Side-chain replacements in a minibinder against a type II secretion system protein

The target is a type II secretion system protein from a Marinimicrobia bacterium.

Target sequence: MKKTLIKYLGKNSGQSLAEFAVITAMMATFIATASAKLSDMMEGSKVRKAEEEMDKILIQAQNFYQETATQEGRGRFPGQDKYNMAVGGYTSELELIDDIQLFETFDSEIGANWCSIFGIDHEKAPMPAGSFFENDTVVAEDVCNACPETRFPGHEDWLYKFGGEAMGSPFQDGHFIYAVIPGSGSGDDAEPPILYIADSENPKFLNKMLQF

Starting binder sequence: EPPYIVTRQFIERDDEGNILYIVELSDGKYDIVIVDKDGNTLYQLRDFESYEAALEALIELLSAQ

Co-folded model of the target and the binder:
Amino acid sequence: MKKTLIKYLGKNSGQSLAEFAVITAMMATFIATASAKLSDMMEGSKVRKAEEEMDKILIQAQNFYQETATQEGRGRFPGQDKYNMAVGGYTSELELIDDIQLFETFDSEIGANWCSIFGIDHEKAPMPAGSFFENDTVVAEDVCNACPETRFPGHEDWLYKFGGEAMGSPFQDGHFIYAVIPGSGSGDDAEPPILYIADSENPKFLNKMLQF
Amino acid sequence: EPPYIVTRQFIERDDEGNILYIVELSDGKYDIVIVDKDGNTLYQLRDFESYEAALEALIELLSAQ
Repeated sequence: MKKTLIKYLGKNSGQSLAEFAVITAMMATFIATASAKLSDMMEGSKVRKAEEEMDKILIQAQNFYQETATQEGRGRFPGQDKYNMAVGGYTSELELIDDIQLFETFDSEIGANWCSIFGIDHEKAPMPAGSFFENDTVVAEDVCNACPETRFPGHEDWLYKFGGEAMGSPFQDGHFIYAVIPGSGSGDDAEPPILYIADSENPKFLNKMLQF
Repeated sequence: EPPYIVTRQFIERDDEGNILYIVELSDGKYDIVIVDKDGNTLYQLRDFESYEAALEALIELLSAQ
């Protein structure tokens, strides 16, 4: 291990053995089987490829957000008509976390709360057999009081940012999926939307979110 | 100006509802962060030079238990 941990533990006179004991106890509360999966994330070539592709997706999402912030006055993500529209089935980050911790392999009930980034019909990003993303559904209309009555799939916005070419997951059973937790408020008190992306191969461990 | 969080990756949630993240900061560094169920930061290990460095440190911390 690099000395980074020891460096942090010794930087403040108030951060003593008691604070180190708290840190150690907090690490011990997490499931030990996560260490094996994290090690696979370090060494797996497909895992590294999926992470690289998800980074490219987040870069384009950030560009889309900045473009809409400039052109429309408030940033949003693909699939949103306005910043306070949900994409997918989550209205809060805690709802999404409750689901994603159970989402180690694709589950069509949980998966119905997520949308396909590049759509379900693009040959370069084929749907895995037995997956449930047949429609870029579902946002409850009561989640967004200022949103249009109709929802539209975001895959056209995503494909536009990628020059019309989808990116397929490196996993045979993988597919890139996303959800947007709606923004809220107005004026200086407005909170921006939150974008989560994942690979359906194992969304619990193959996920990233963009925070502003 | 201090760095701010750009991206987060969910790693795990414990039985008490605490959530373990790896976060990317605006200066290109990565932190290991634990938050409680209300979103309050409980602990933060700072200044990993890469995602791989943060992940390696996390694996060592979890394995030491």

All structures and binding effects described here are computed predictions, and none has been measured.

1. Q: True or false: relative to the starting binder, leucine 45 to phenylalanine, leucine 58 to isoleucine and glutamine 65 to methionine together would favor binding.

A: False; predicted binding is far worse. Originally, the binder's helical Leu58 rests against target Met27 and Leu38, its terminal Gln65 meets target Met27 and Ala28, and its Leu45, on strand 4, has no consistent partner. The mutant cannot be placed reliably on the target, and no single replacement can be blamed. The template, meaning the best design so far, remains the starting binder.

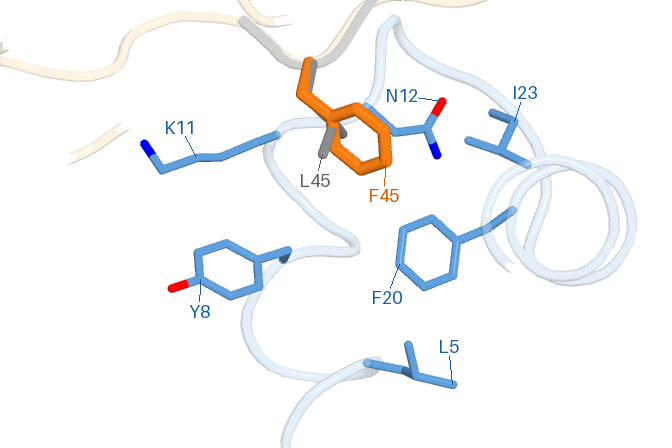
Leucine 45 to phenylalanine, with the old side chain gray, the new one orange, and target residues including Tyr8, Phe20 and Ile23 blue. Dashes in these pictures mark polar contacts in a single prediction; only those that persist from model to model count as bonds in the text.

2. Q: Is it true that phenylalanine 10 to leucine would leave binding unaffected?

A: No, predicted binding drops sharply. On binder strand 1, Phe10 nestles among target Ile97, Ile100, Gln101 and Lys204, with a backbone hydrogen bond to target Asn207. Leucine yields no dependable complex and is discarded. It is also hydrophobic, which suggests that this site needs the ring's size or flat shape.

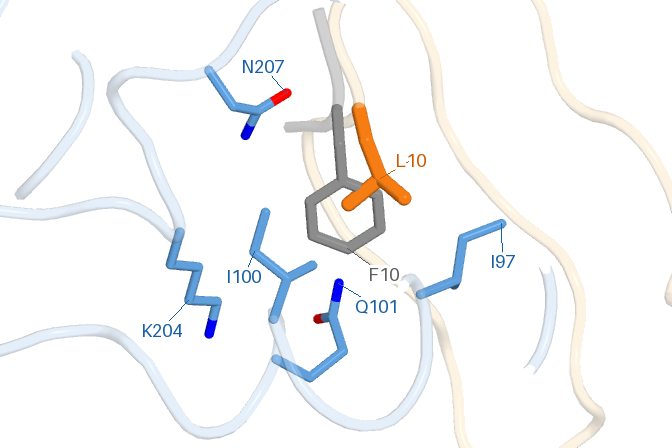
Phenylalanine 10 to leucine, with target Ile97, Ile100, Gln101 and Lys204.

3. Q: Hypothetically, would lysine 37 to tyrosine make binding worse or better?

A: Neither, by prediction. Both side chains at this binder loop position only graze target Leu94, so trading a charge for a ring probably matters little. New contacts with target Lys2 and Thr4 appear elsewhere without evident benefit, and the template stays.

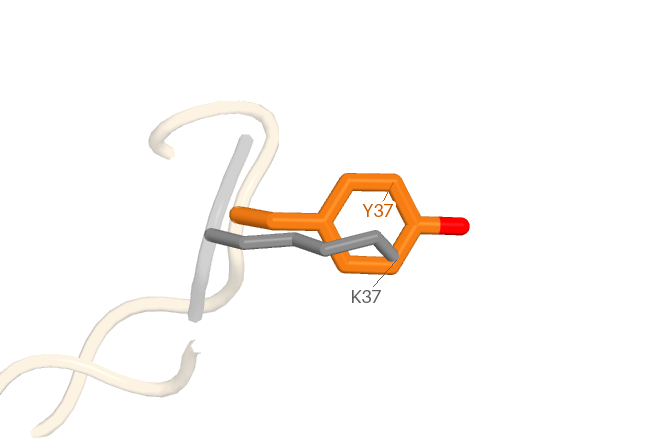
Lysine 37 to tyrosine, with no target residue near enough to draw.

4. Q: Following glutamate 12 to serine, how does the binder compare with the template?

A: It is predicted to bind worse. Glu12, on binder strand 1, lies against target Phe30 and forms a salt bridge with target Lys204. The mutant's placement is uncertain, but short, neutral serine probably supplies neither the reach nor the charge. Glu12 is kept.

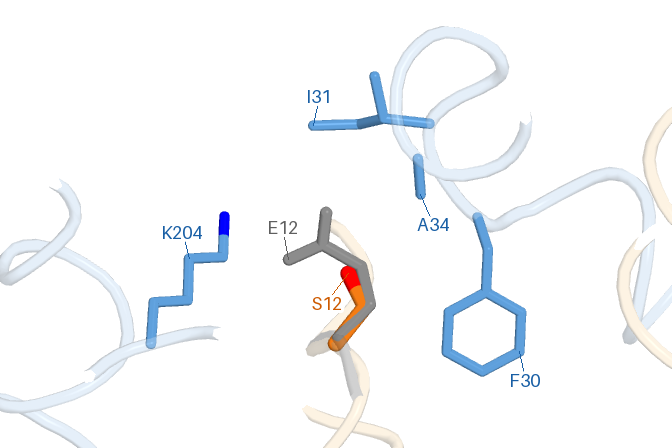
Glutamate 12 to serine, overlaid on the template's pose, with target Phe30 and Lys204.

5. Q: Does the phenylalanine 48 to asparagine mutant represent an improvement in binding?

A: No; modelled binding is about the same. The binder's loop residue Phe48 has no lasting target contact in this template, and asparagine merely brushes target Lys11. Binder strand 1 gains contacts with target Thr33 and Lys37 while losing some with Asp98 and Phe205, changes that may offset each other. The template is unchanged.

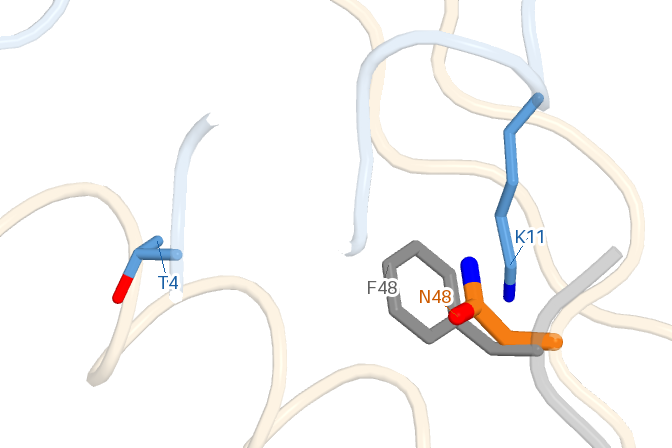
Phenylalanine 48 to asparagine, with target Thr4 and Lys11.

6. Q: True or false: relative to the template, tyrosine 51 to histidine would favor binding.

A: True; predicted binding improves, and His51 enters the template. On the binder helix, Tyr51 only skims target Met41 and Glu51, and histidine retains just the faint contact with Glu51. Binder Leu55 also loses its packing against target Leu38. These contacts do not explain the gain.

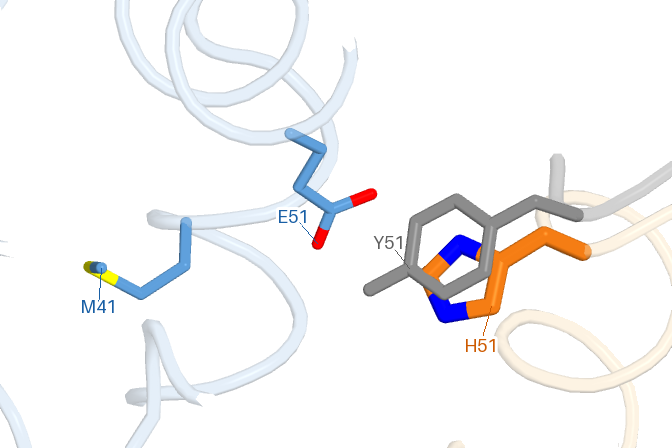
Tyrosine 51 to histidine, with target Met41 and Glu51.

7. Q: Is it true that aspartate 14 to glutamate would leave binding unaffected?

A: No, computed binding falls steeply. Asp14, on binder strand 1, hydrogen-bonds to target Thr29 and sits against Thr29 and Phe30. Glutamate gives up Thr29 and lies against target Met26 and Phe30. The binder shifts, losing the hydrogen bond from its Arg13 to target Gln101 and bringing its Glu24 near the like-charged target Asp55. Since the replacement preserves charge, extra length is the likely problem. Asp14 stays.

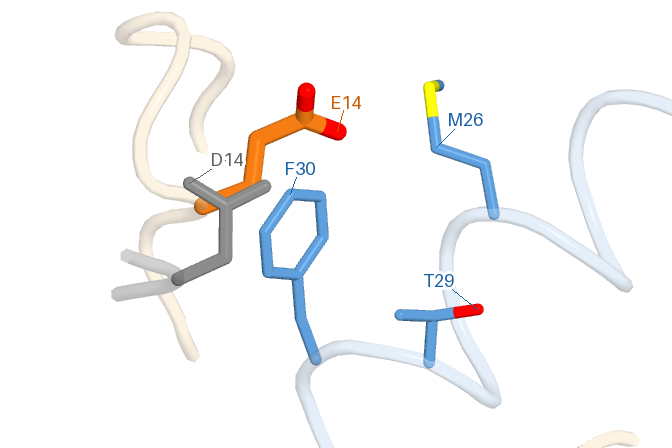
Aspartate 14 to glutamate, with target Met26, Thr29 and Phe30.

8. Q: Would arginine 8 to serine make this binder worse or better at binding?

A: Worse, in the prediction. Arg8, on binder strand 1, makes a salt bridge with target Glu93 and a hydrogen bond to target Gln211. Serine loses both, although backbone pairing and packing with target Met209 survive. The long, positive side chain appears to add something beyond strand pairing, and it is retained.

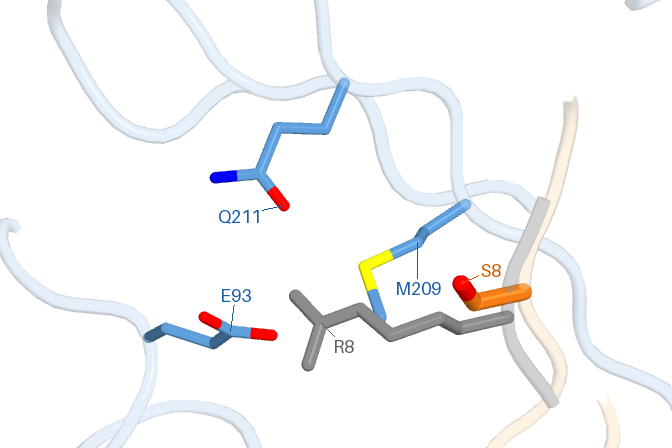
Arginine 8 to serine, with target Glu93, Met209 and Gln211.

9. Q: Following phenylalanine 10 to asparagine, how does binding compare with the template's?

A: It is expected to be far weaker. No trustworthy bound arrangement emerges, and a small polar amide seems a poor substitute for a ring against target Ile97 and Ile100. Together with the leucine result, this points to a need for aromatic bulk. The binder keeps Phe10.

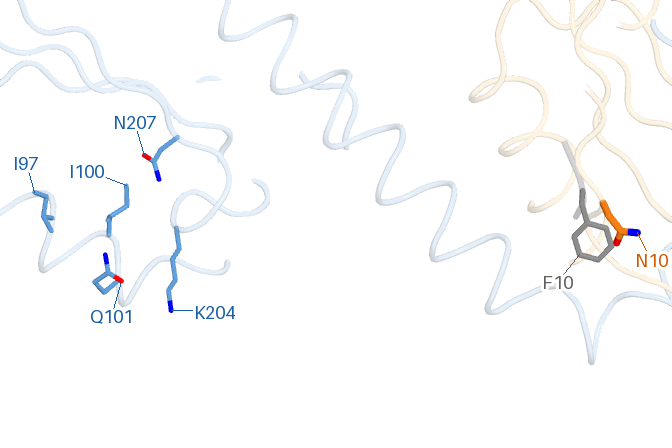
Phenylalanine 10 to asparagine, with target Ile97, Ile100, Gln101 and Lys204.

10. Q: Does arginine 8 to glutamine improve binding?

A: No, it is a large predicted regression, and the binder keeps Arg8. Like serine, neutral glutamine cannot form the salt bridge with target Glu93, which may contribute to both losses. With no reliable complex for this mutant, the contacts cannot explain why its loss is larger.

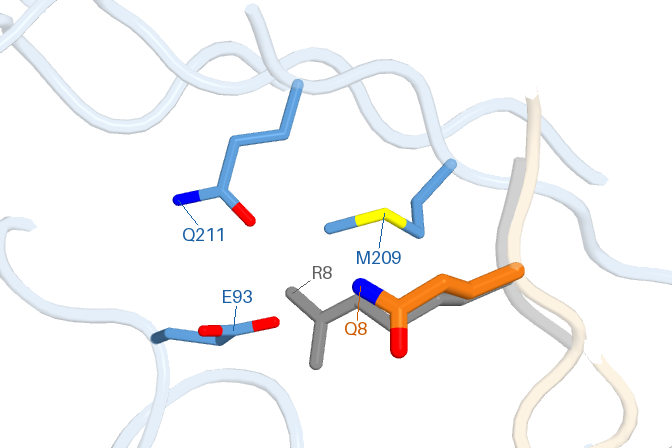
Arginine 8 to glutamine, with target Glu93, Met209 and Gln211.

11. Q: True or false: leucine 61 to histidine would favor binding over the template.

A: False; it is predicted to strongly disfavor binding. Leu61, on the binder helix, presses against target Thr4 and Met27, whereas the mutant has no well-defined placement. A polar ring probably suits this largely nonpolar contact poorly. Leu61 remains.

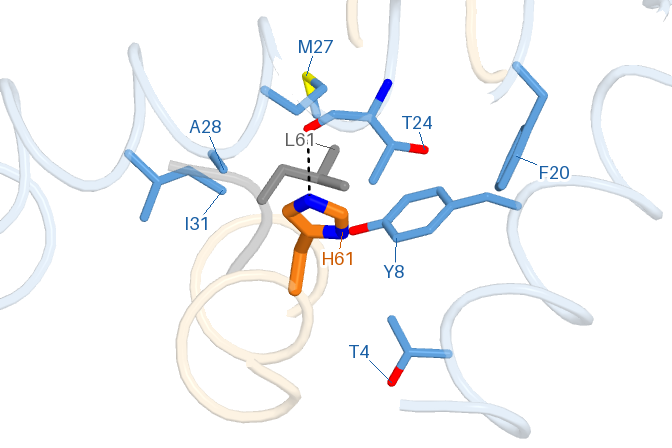
Leucine 61 to histidine, with target Thr4, Phe20, Thr24 and Met27.

12. Q: Is it true that threonine 7 to isoleucine would leave binding unaffected?

A: No, predicted binding rises, and Ile7 joins His51 in the template. Both side chains on binder strand 1 rest against target Leu58. Isoleucine keeps threonine's strand-favoring beta branch but exchanges the hydroxyl for hydrocarbon, plausibly a better match for leucine. Elsewhere, binder Ile5 gains packing with target Phe212, and binder Glu52 with target Met42.

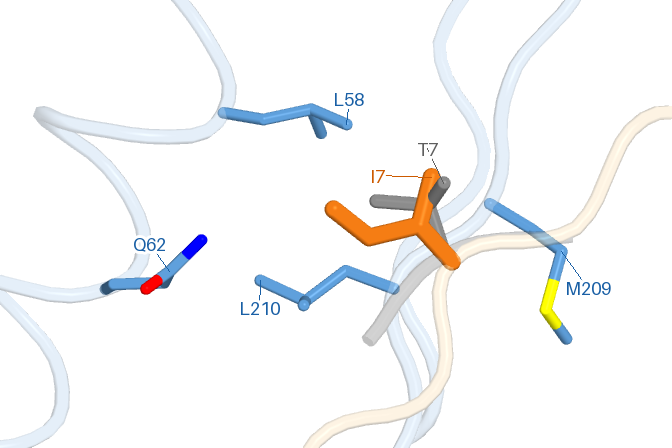
Threonine 7 to isoleucine, with target Leu58, Gln62, Met209 and Leu210.

13. Q: Hypothetically, would isoleucine 7 to leucine make binding worse or better?

A: Worse, as modelled. Leucine still meets target Leu58 and also reaches Leu210, but binder Ile5 parts from target Phe212, and binder Ile11 from target Leu38. Because isoleucine outperforms both threonine and leucine, this position seems to favor hydrophobicity combined with beta branching. Ile7 stays.

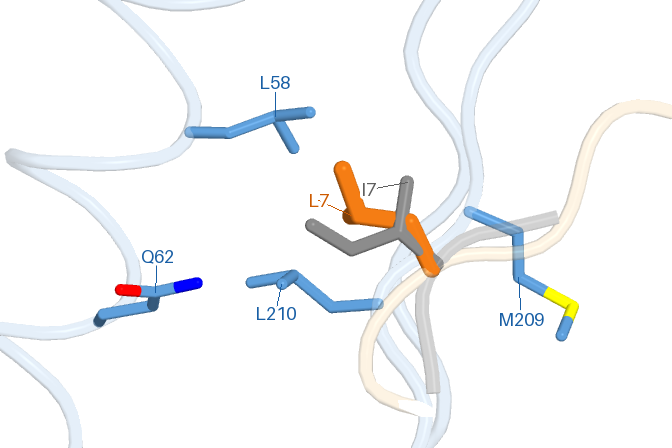
Isoleucine 7 to leucine, with target Leu58, Gln62, Met209 and Leu210.

14. Q: Following glutamine 65 to asparagine, how does the binder compare with the template?

A: It is predicted to bind comparably. Either amide at the binder's C-terminus touches target Ala28, so the shorter one appears sufficient. Other contacts come and go with no clear net effect, and the replacement is not adopted.

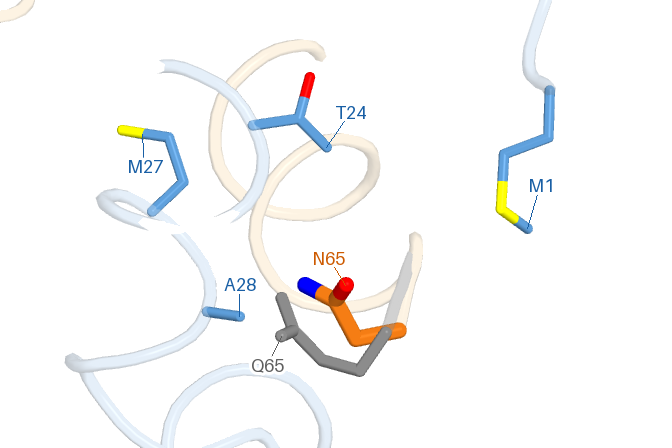
Glutamine 65 to asparagine, with target Met1, Thr24, Met27 and Ala28.

15. Q: Does combining valine 6 to leucine, aspartate 14 to isoleucine and leucine 55 to tryptophan improve binding?

A: No, predicted binding is far worse. In the template, binder Val6 pairs its backbone with target Gln211, binder Asp14 hydrogen-bonds to target Thr29, and the binder's helical Leu55 meets target Met42. Isoleucine cannot make that side-chain hydrogen bond, and tryptophan might crowd its neighbors. However, the mutant gives no credible complex and the effects cannot be separated. None is kept.

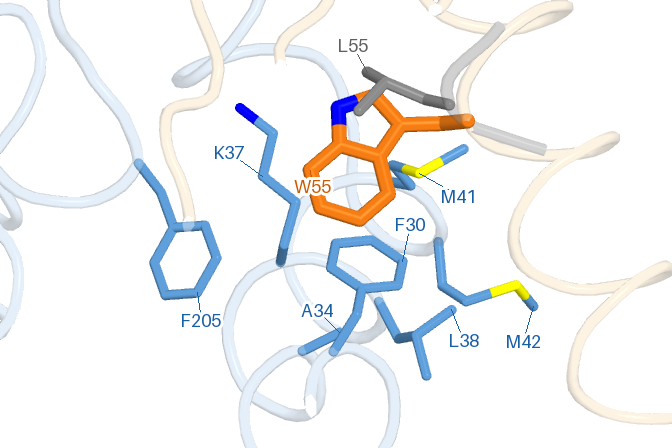
Leucine 55 to tryptophan, with target Leu38, Met41, Met42 and Phe205.

16. Q: True or false: isoleucine 5 to proline, aspartate 15 to glutamine and arginine 46 to alanine together would favor binding.

A: True; computed binding improves, and all three loop replacements enter the template. Binder Pro5 keeps isoleucine's contacts with target Gln62 and Phe212 and adds Leu210. Binder Gln15, like the aspartate, hardly reaches target Thr29. At binder position 46, a backbone hydrogen bond switches from target Asn12 to Tyr8. Binder Leu45 also gains target Tyr8, while binder Glu60 trades a salt bridge with target Lys7 for contacts with Lys2 and Leu5. Better packing may contribute, but no replacement can be credited alone.

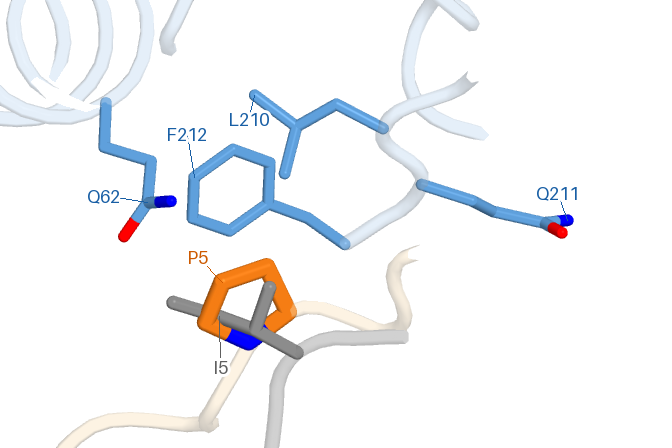
Isoleucine 5 to proline, with target Gln62, Leu210, Gln211 and Phe212.

17. Q: Is it true that glutamine 65 to asparagine would leave this new template's binding unaffected?

A: Yes, predicted binding is essentially unaffected. Binder Gln65 now hydrogen-bonds to the backbones of target Thr24 and Ala28 and lies against Met27 and Ala28. Asparagine retains only the packing with Ala28, suggesting that the other contacts at this chain end add little. The template keeps Gln65.

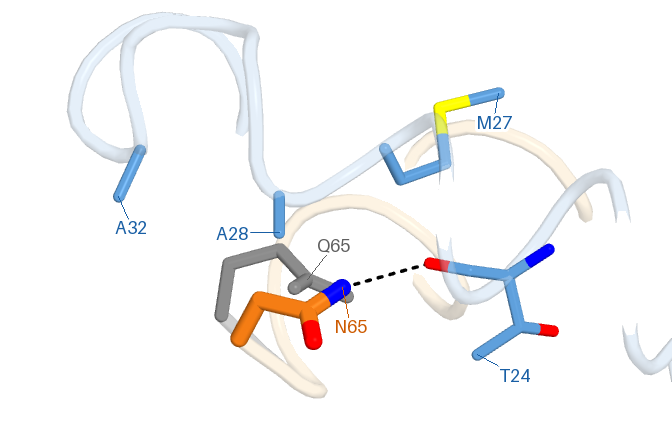
Glutamine 65 to asparagine, with target Thr24, Met27, Ala28 and Ala32.

The best design overall is mutant 16, which has a confidently modelled interface and is predicted to bind far better than the starting binder. It carries Pro5, Ile7, Gln15, Ala46 and His51.

Final sequence: EPPYPVIRQFIERDQEGNILYIVELSDGKYDIVIVDKDGNTLYQLADFESHEAALEALIELLSAQ

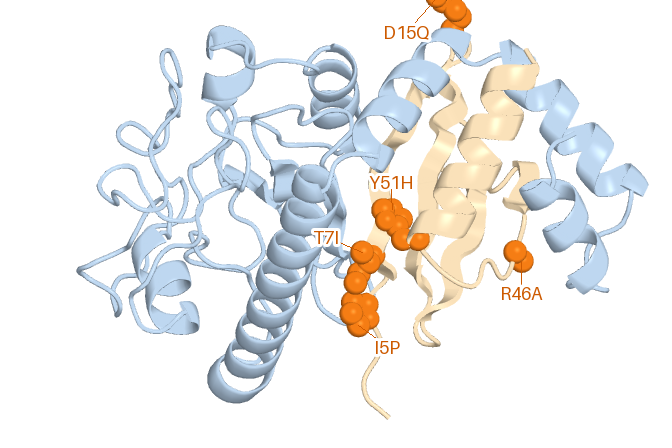
The whole final complex, with the target pale blue, the binder pale orange and side chains that differ from the start as orange spheres.

The predictions favor a binder whose first strand pairs with target Met209 and Gln211 and presents closely matched side chains. These are a long positive residue at 8 for target Glu93, an aromatic ring at 10 for target Ile97 and Ile100, glutamate at 12 for target Lys204 and Phe30, and the shorter aspartate at 14 for target Thr29. Position 7 does best with hydrophobic, beta-branched isoleucine against target Leu58.

On the binder helix, the predictions favor leucine over histidine at 61, which joins Leu58 and Leu62 around target Met27. Histidine is preferred to tyrosine at 51 for unclear reasons, and the loop residues Pro5, Gln15 and Ala46 are supported only as a group. Binder positions 37, 48 and 65 tolerate the replacements tried, without gain.

To preserve predicted binding, avoid removing the charge at binder position 8 or 12, losing the ring at 10, lengthening the acid at 14, moving the branch point at 7, or putting a polar ring at 61.